Nanobody design against the citrate lyase acyl carrier protein

Target, a bacterial citrate lyase acyl carrier protein: MIGSKGVVMEIQKTASAGTTEKCDCLVTVSTGSGGRTVELKSKVLYEYGDRMVALVHHCLTQMGIQDALVEVEDMGAFDHILVARLQAAVYRSQDKTENIPWGDLLYE

Starting nanobody, numbered sequentially along the chain: QVQLVESGGGLVQAGGSLRLSCAASGSISSFGTAGWYRQAPGKQRELVAAITSFGRINYADSVKGRFTLSRDNAKNTVYLQMNSLKPEDTAVYYCNVEGAREYWGQGTQVTVSS

All structures and outcomes here were computed, and no binding was measured.

The first variant combined S29P and G32S in CDR1 and was predicted to reduce affinity sharply compared with the starting design, the initial incumbent. The binder's S29 had made no lasting contact, while G32 lay lightly against the target's strand residues S16, L26 and T28. The variant had no reliable pose. Proline restricts the backbone and serine adds a side chain where there was none, so either could have disturbed the loop.

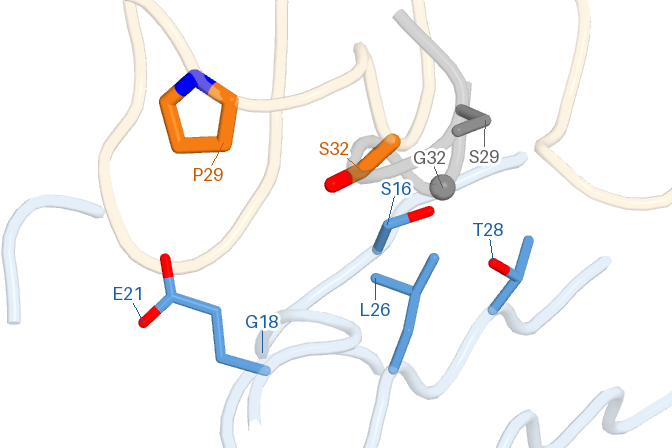
S29P and G32S near target S16, L26 and T28, with old side chains in gray, new ones in orange and target residues in blue. Dashes in these pictures mark polar contacts in a single prediction; the text counts only contacts that most of the models share.

After S53T in CDR2, the binder showed a predicted loss in affinity relative to the incumbent. The serine had only grazed the target's L26, K41 and E73, and the threonine variant could not be placed with confidence. Threonine keeps the hydroxyl but adds a methyl close to the backbone, which may have been awkward so near the target's strands.

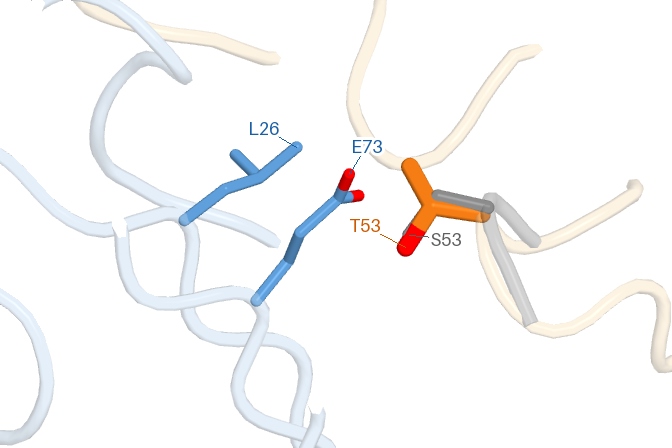
S53T beside target L26 and E73.

When R101E was applied to CDR3, predicted binding went up, and this variant became the incumbent. Both arginine and glutamate made only marginal contact with R92, on a target helix, and the pose shifted. Replacing a positive charge with a negative one near R92 plausibly relieved repulsion, although no salt bridge appeared at this position to support that reading.

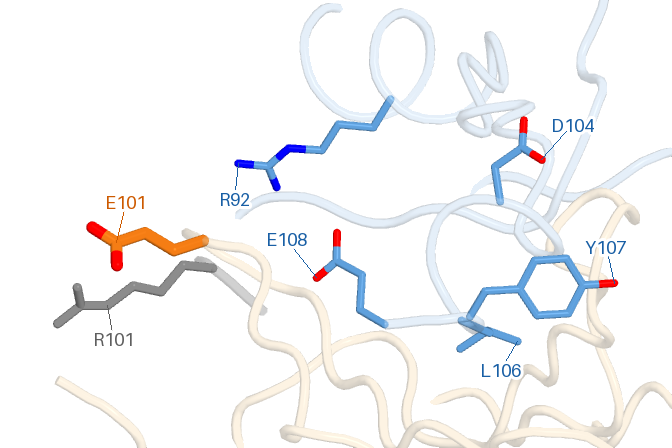
R101E with target R92 and residues D104, L106, Y107 and E108.

According to the prediction, the S53R variant bound worse than the incumbent. Where serine had made only faint contacts, arginine packed against the target's L26 and formed a salt bridge with E73, and the binder's R56 gained packing on E71. These favorable-looking contacts did not explain the loss. Together with S53T, the result suggested that this position preferred a small side chain.

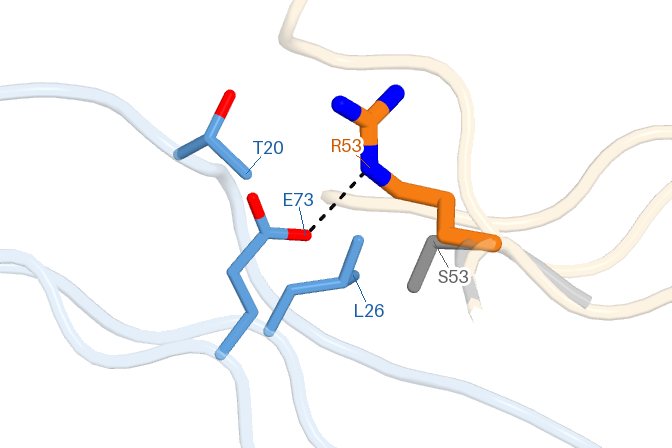
S53R with target T20, L26 and E73.

Following G32P in CDR1, the modelled complex was far less stable than the incumbent's. Glycine had rested lightly on the target's S16, L26 and T28, whereas proline left no dependable pose. Since this change was made alone, it showed that position 32 was sensitive in its own right. The loop probably needed glycine's small size, its backbone freedom or both.

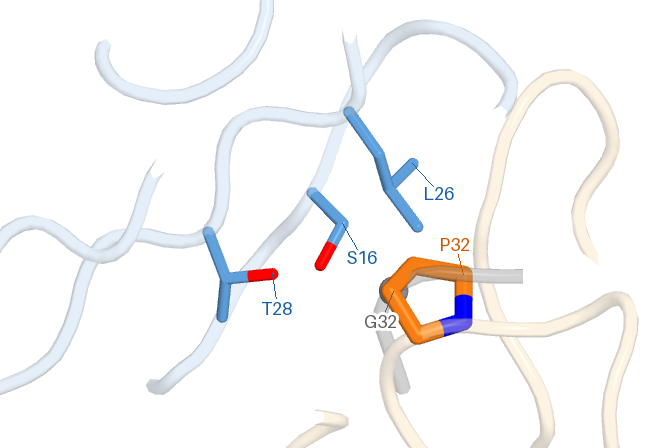
G32P facing target S16, L26 and T28.

G99A in CDR3, compared with the incumbent, was predicted to reduce affinity greatly. Glycine and alanine both hydrogen-bonded through their backbone to the backbone of the target's loop residue G18, and also to R92. The contacts therefore did not account for the drop. One possibility was that such a close approach left little room for a methyl group, or required a conformation easier for glycine.

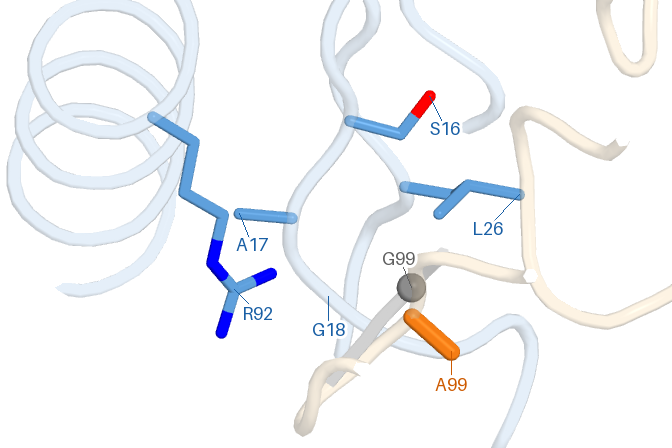
G99A among target S16, A17, G18, L26 and R92.

After F31I in CDR1, predicted affinity fell below the incumbent's. Isoleucine, like phenylalanine, only brushed the target's L26. Elsewhere, the binder's S30 gained packing on target T19 and hydrogen bonds to T20, while the binder's A100 lost its backbone hydrogen bond to R92. The aromatic ring may have mattered more for positioning the loops than for touching the target.

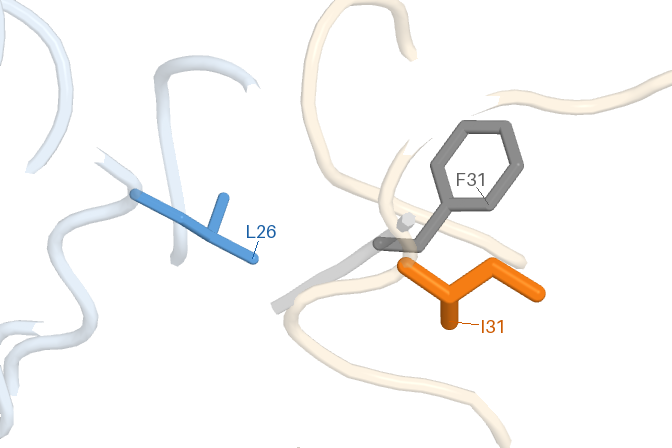
F31I next to target L26.

When G32T in CDR1 and F54H in CDR2 were applied together, predicted binding went down steeply. G32 had been in light contact with the target's S16, L26 and T28, and F54 had lain across the strand residues E39, K41, E71, V72 and E73. No trustworthy pose remained. Histidine is smaller and more polar than phenylalanine and might have covered that patch poorly, but the accompanying loss of G32 meant that its effect could not be judged.

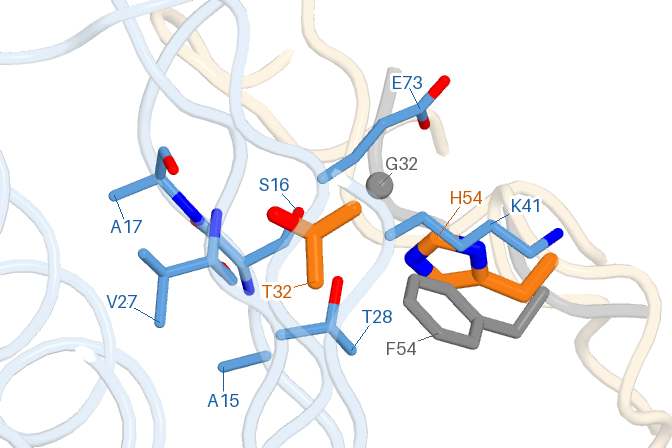
G32T and F54H, with the variant laid onto the earlier design's pose, near target S16, T28, K41 and E73.

According to the prediction, the N58H variant bound better than the incumbent, which it replaced. In this CDR2 position, asparagine had hydrogen-bonded to the target's loop residue T14. Histidine packed against T14 instead and hydrogen-bonded to the target's S30, on a strand. The ring seemed to suit this pair of small polar residues by offering both a flat packing surface and a hydrogen-bonding nitrogen.

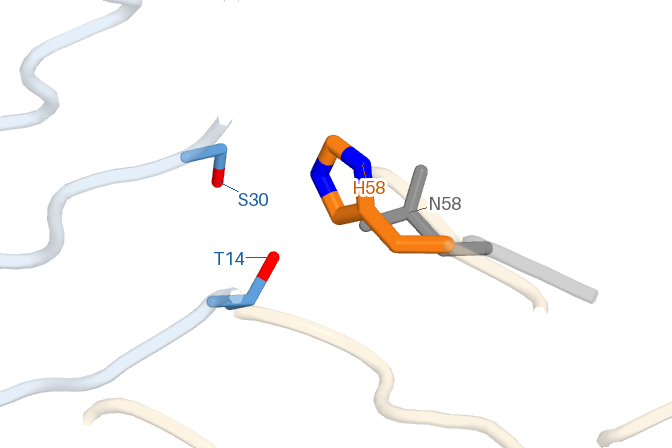
N58H with target T14 and S30.

Following S30D in the binder's CDR1, the modelled complex was about as stable as before, and the incumbent was retained. Serine had skimmed the target's L26, and aspartate skimmed both T20 and L26. The new negative charge found no salt-bridge partner, consistent with a peripheral position that tolerated either short polar side chain.

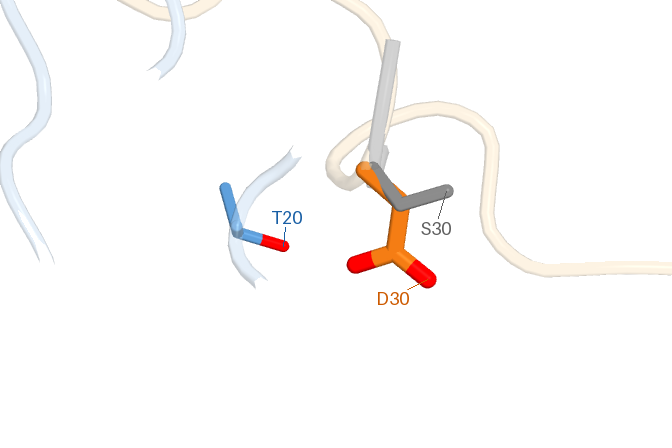
Binder S30D near target T20.

R56S in CDR2 together with A100L in CDR3 was predicted to enhance affinity over the incumbent, and both changes were carried forward. R56 had formed salt bridges with the target's E39 and E71 and packed on L69, whereas serine made just a hydrogen bond to E71. Leucine kept alanine's backbone hydrogen bonds to G18 and R92 and added packing against the target's T19. The binder's A50 also settled against T14. Leucine's longer nonpolar side chain offered one plausible source of the gain, but this variant could not apportion credit between the changes.

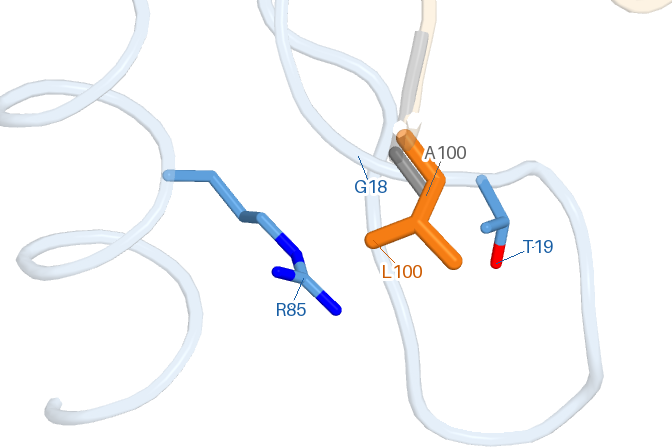
A100L, from the R56S and A100L variant, with target G18, T19 and R85.

After F31W in CDR1 and E98K in CDR3, the binder showed a large predicted loss in affinity relative to the incumbent. E98 had packed on the target's A15 and S16 and hydrogen-bonded with S16, while F31 had grazed L26. The variant adopted a different pose, in which lysine lay against the target's Y48 and tryptophan had no consistent contact. Lysine cannot accept hydrogen bonds through its side chain as glutamate does, which may have released CDR3, though the bulkier tryptophan could also have contributed.

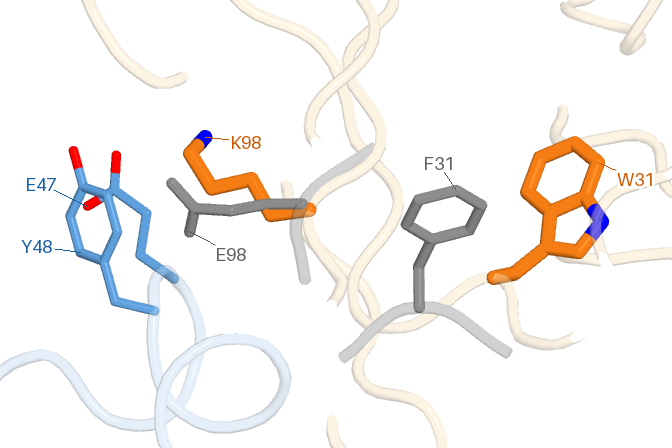
F31W and E98K, with the old binder laid onto the new pose, near target E47 and Y48.

When A50T was applied to CDR2, predicted binding stayed roughly flat, and the change was not kept. Alanine had packed against the target's T14, which threonine only just reached. The binder's T33 gained packing on T14 and a hydrogen bond to S16, but F54 lost its packing on E73 and H58 lost its hold on the target's S30. The gains and losses appeared to cancel.

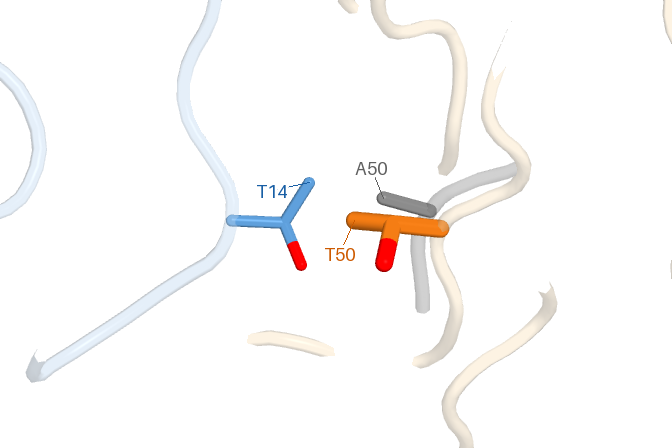
A50T beside target T14.

According to the prediction, the variant with S30D and T33V, both in CDR1, bound better than the incumbent and took its place. T33 had sat loosely against the target's T14, A15, S16 and T28, whereas valine packed on T14, A15 and S16. D30 remained at the margin near L26, and the binder's E98 lost the hydrogen bond from its backbone to S16. Valine resembles threonine with a methyl in place of the hydroxyl, which probably suited the small side chains along this stretch. Because S30D alone had been neutral in an earlier design, T33V was the likelier cause, although it was never tested alone.

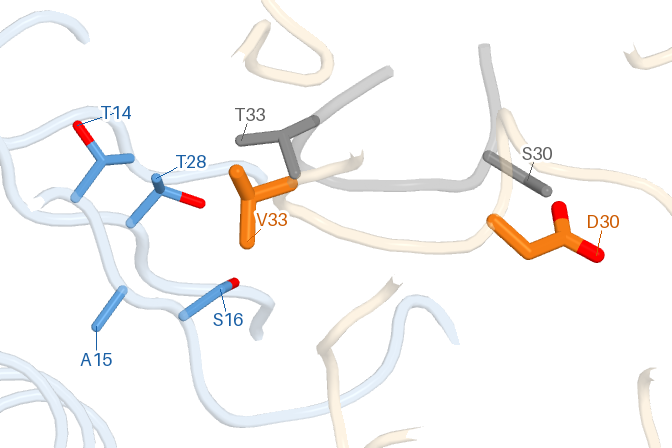
S30D and T33V with target T14, A15, S16 and T28.

Following F31M in CDR1 and L100S in CDR3, the modelled complex was much less stable than the incumbent's. Methionine kept only the slight contact with the target's L26 that phenylalanine had made. Serine preserved the backbone hydrogen bonds to G18 and R92 but gave up leucine's packing on T19. That loss fitted a preference for a larger nonpolar residue at position 100, but replacing F31 had been unfavorable before, so either change could have been responsible.

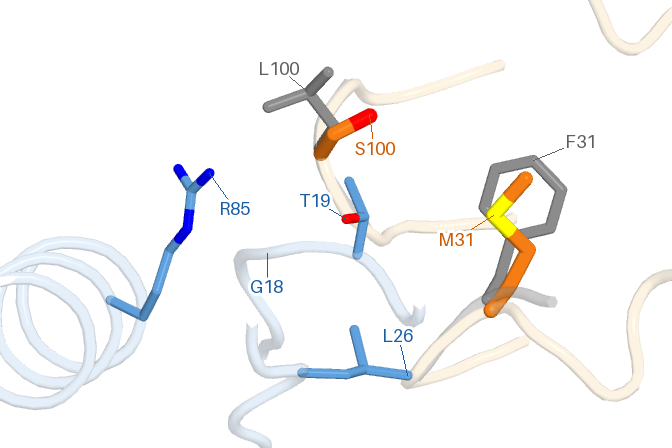
F31M and L100S with target G18, T19, L26 and R85.

E98D in CDR3, compared with the incumbent, was predicted to reduce affinity severely. Aspartate kept glutamate's hydrogen bond to the backbone of the target's S16 and its packing on that residue, but no longer packed on A15. It gained a salt bridge with R92, and the binder's framework residue Y37 gained packing on K13. Negative charge alone was evidently not enough. Glutamate's extra methylene probably let it cover A15 while reaching the strand's backbone without strain.

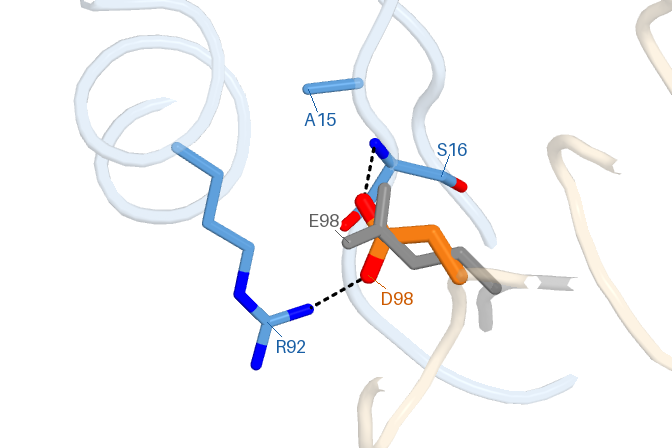
E98D with target A15, S16 and R92.

After S56R, which restored the original CDR2 residue, predicted affinity dropped relative to the incumbent, so serine stayed. Arginine traded serine's hydrogen bond to the target's E71 for a salt bridge with E39 and packing on L69. Meanwhile, the binder's G32 lost its backbone hydrogen bond to T28. The long side chain may have kept the binder from seating closely, which suggested that serine had contributed to the earlier gain made alongside A100L.

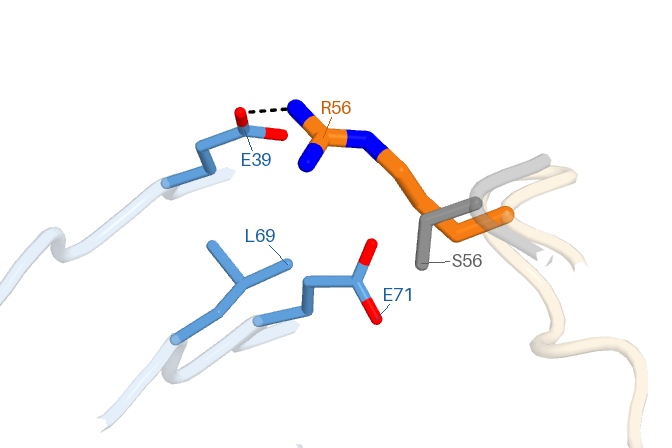
S56R with target E39, L69 and E71.

The best design overall carried S30D, T33V, R56S, N58H, A100L and R101E. It had a confidently modelled interface and was predicted to bind far better than the starting nanobody.

Final sequence: QVQLVESGGGLVQAGGSLRLSCAASGSISDFGVAGWYRQAPGKQRELVAAITSFGSIHYADSVKGRFTLSRDNAKNTVYLQMNSLKPEDTAVYYCNVEGLEEYWGQGTQVTVSS

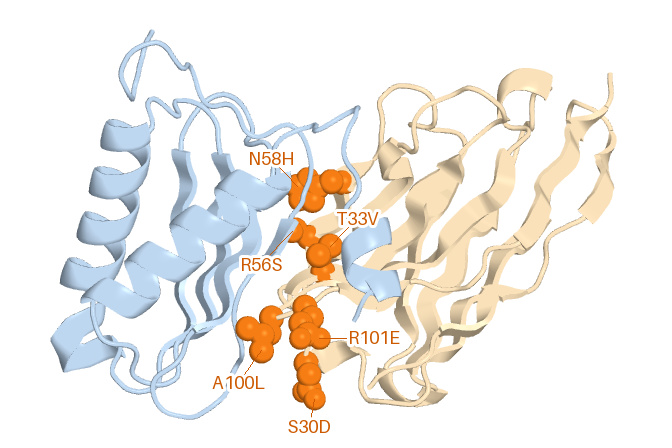
The whole final complex, with the target in pale blue, the binder in pale orange and side chains that differ from the start as orange spheres.

Against this target, the predictions favored a close fit along the stretch from K13 to T19. The binder's L47 packed on K13, A50 on T14, and the small nonpolar V33 on T14 through S16. In CDR3, position 98 needed glutamate's length, and glycine at 99 and leucine at 100 made backbone hydrogen bonds to G18 and R92, with the leucine also covering T19. Glutamate was preferred to arginine at 101.

On the neighboring strands, the favored binder kept G32 against the target's T28 and the aromatic F54 across E39, K41, E71 and V72, although F54 was never changed alone. T52 and a short, polar S56 hydrogen-bonded to E71, and H58 engaged the target's S30. The predictions argued against replacing either glycine, enlarging S53, shortening E98 or giving up F31. They also argued against pursuing salt bridges for their own sake, since those introduced at binder positions 53, 56 and 98 all came with weaker predicted binding.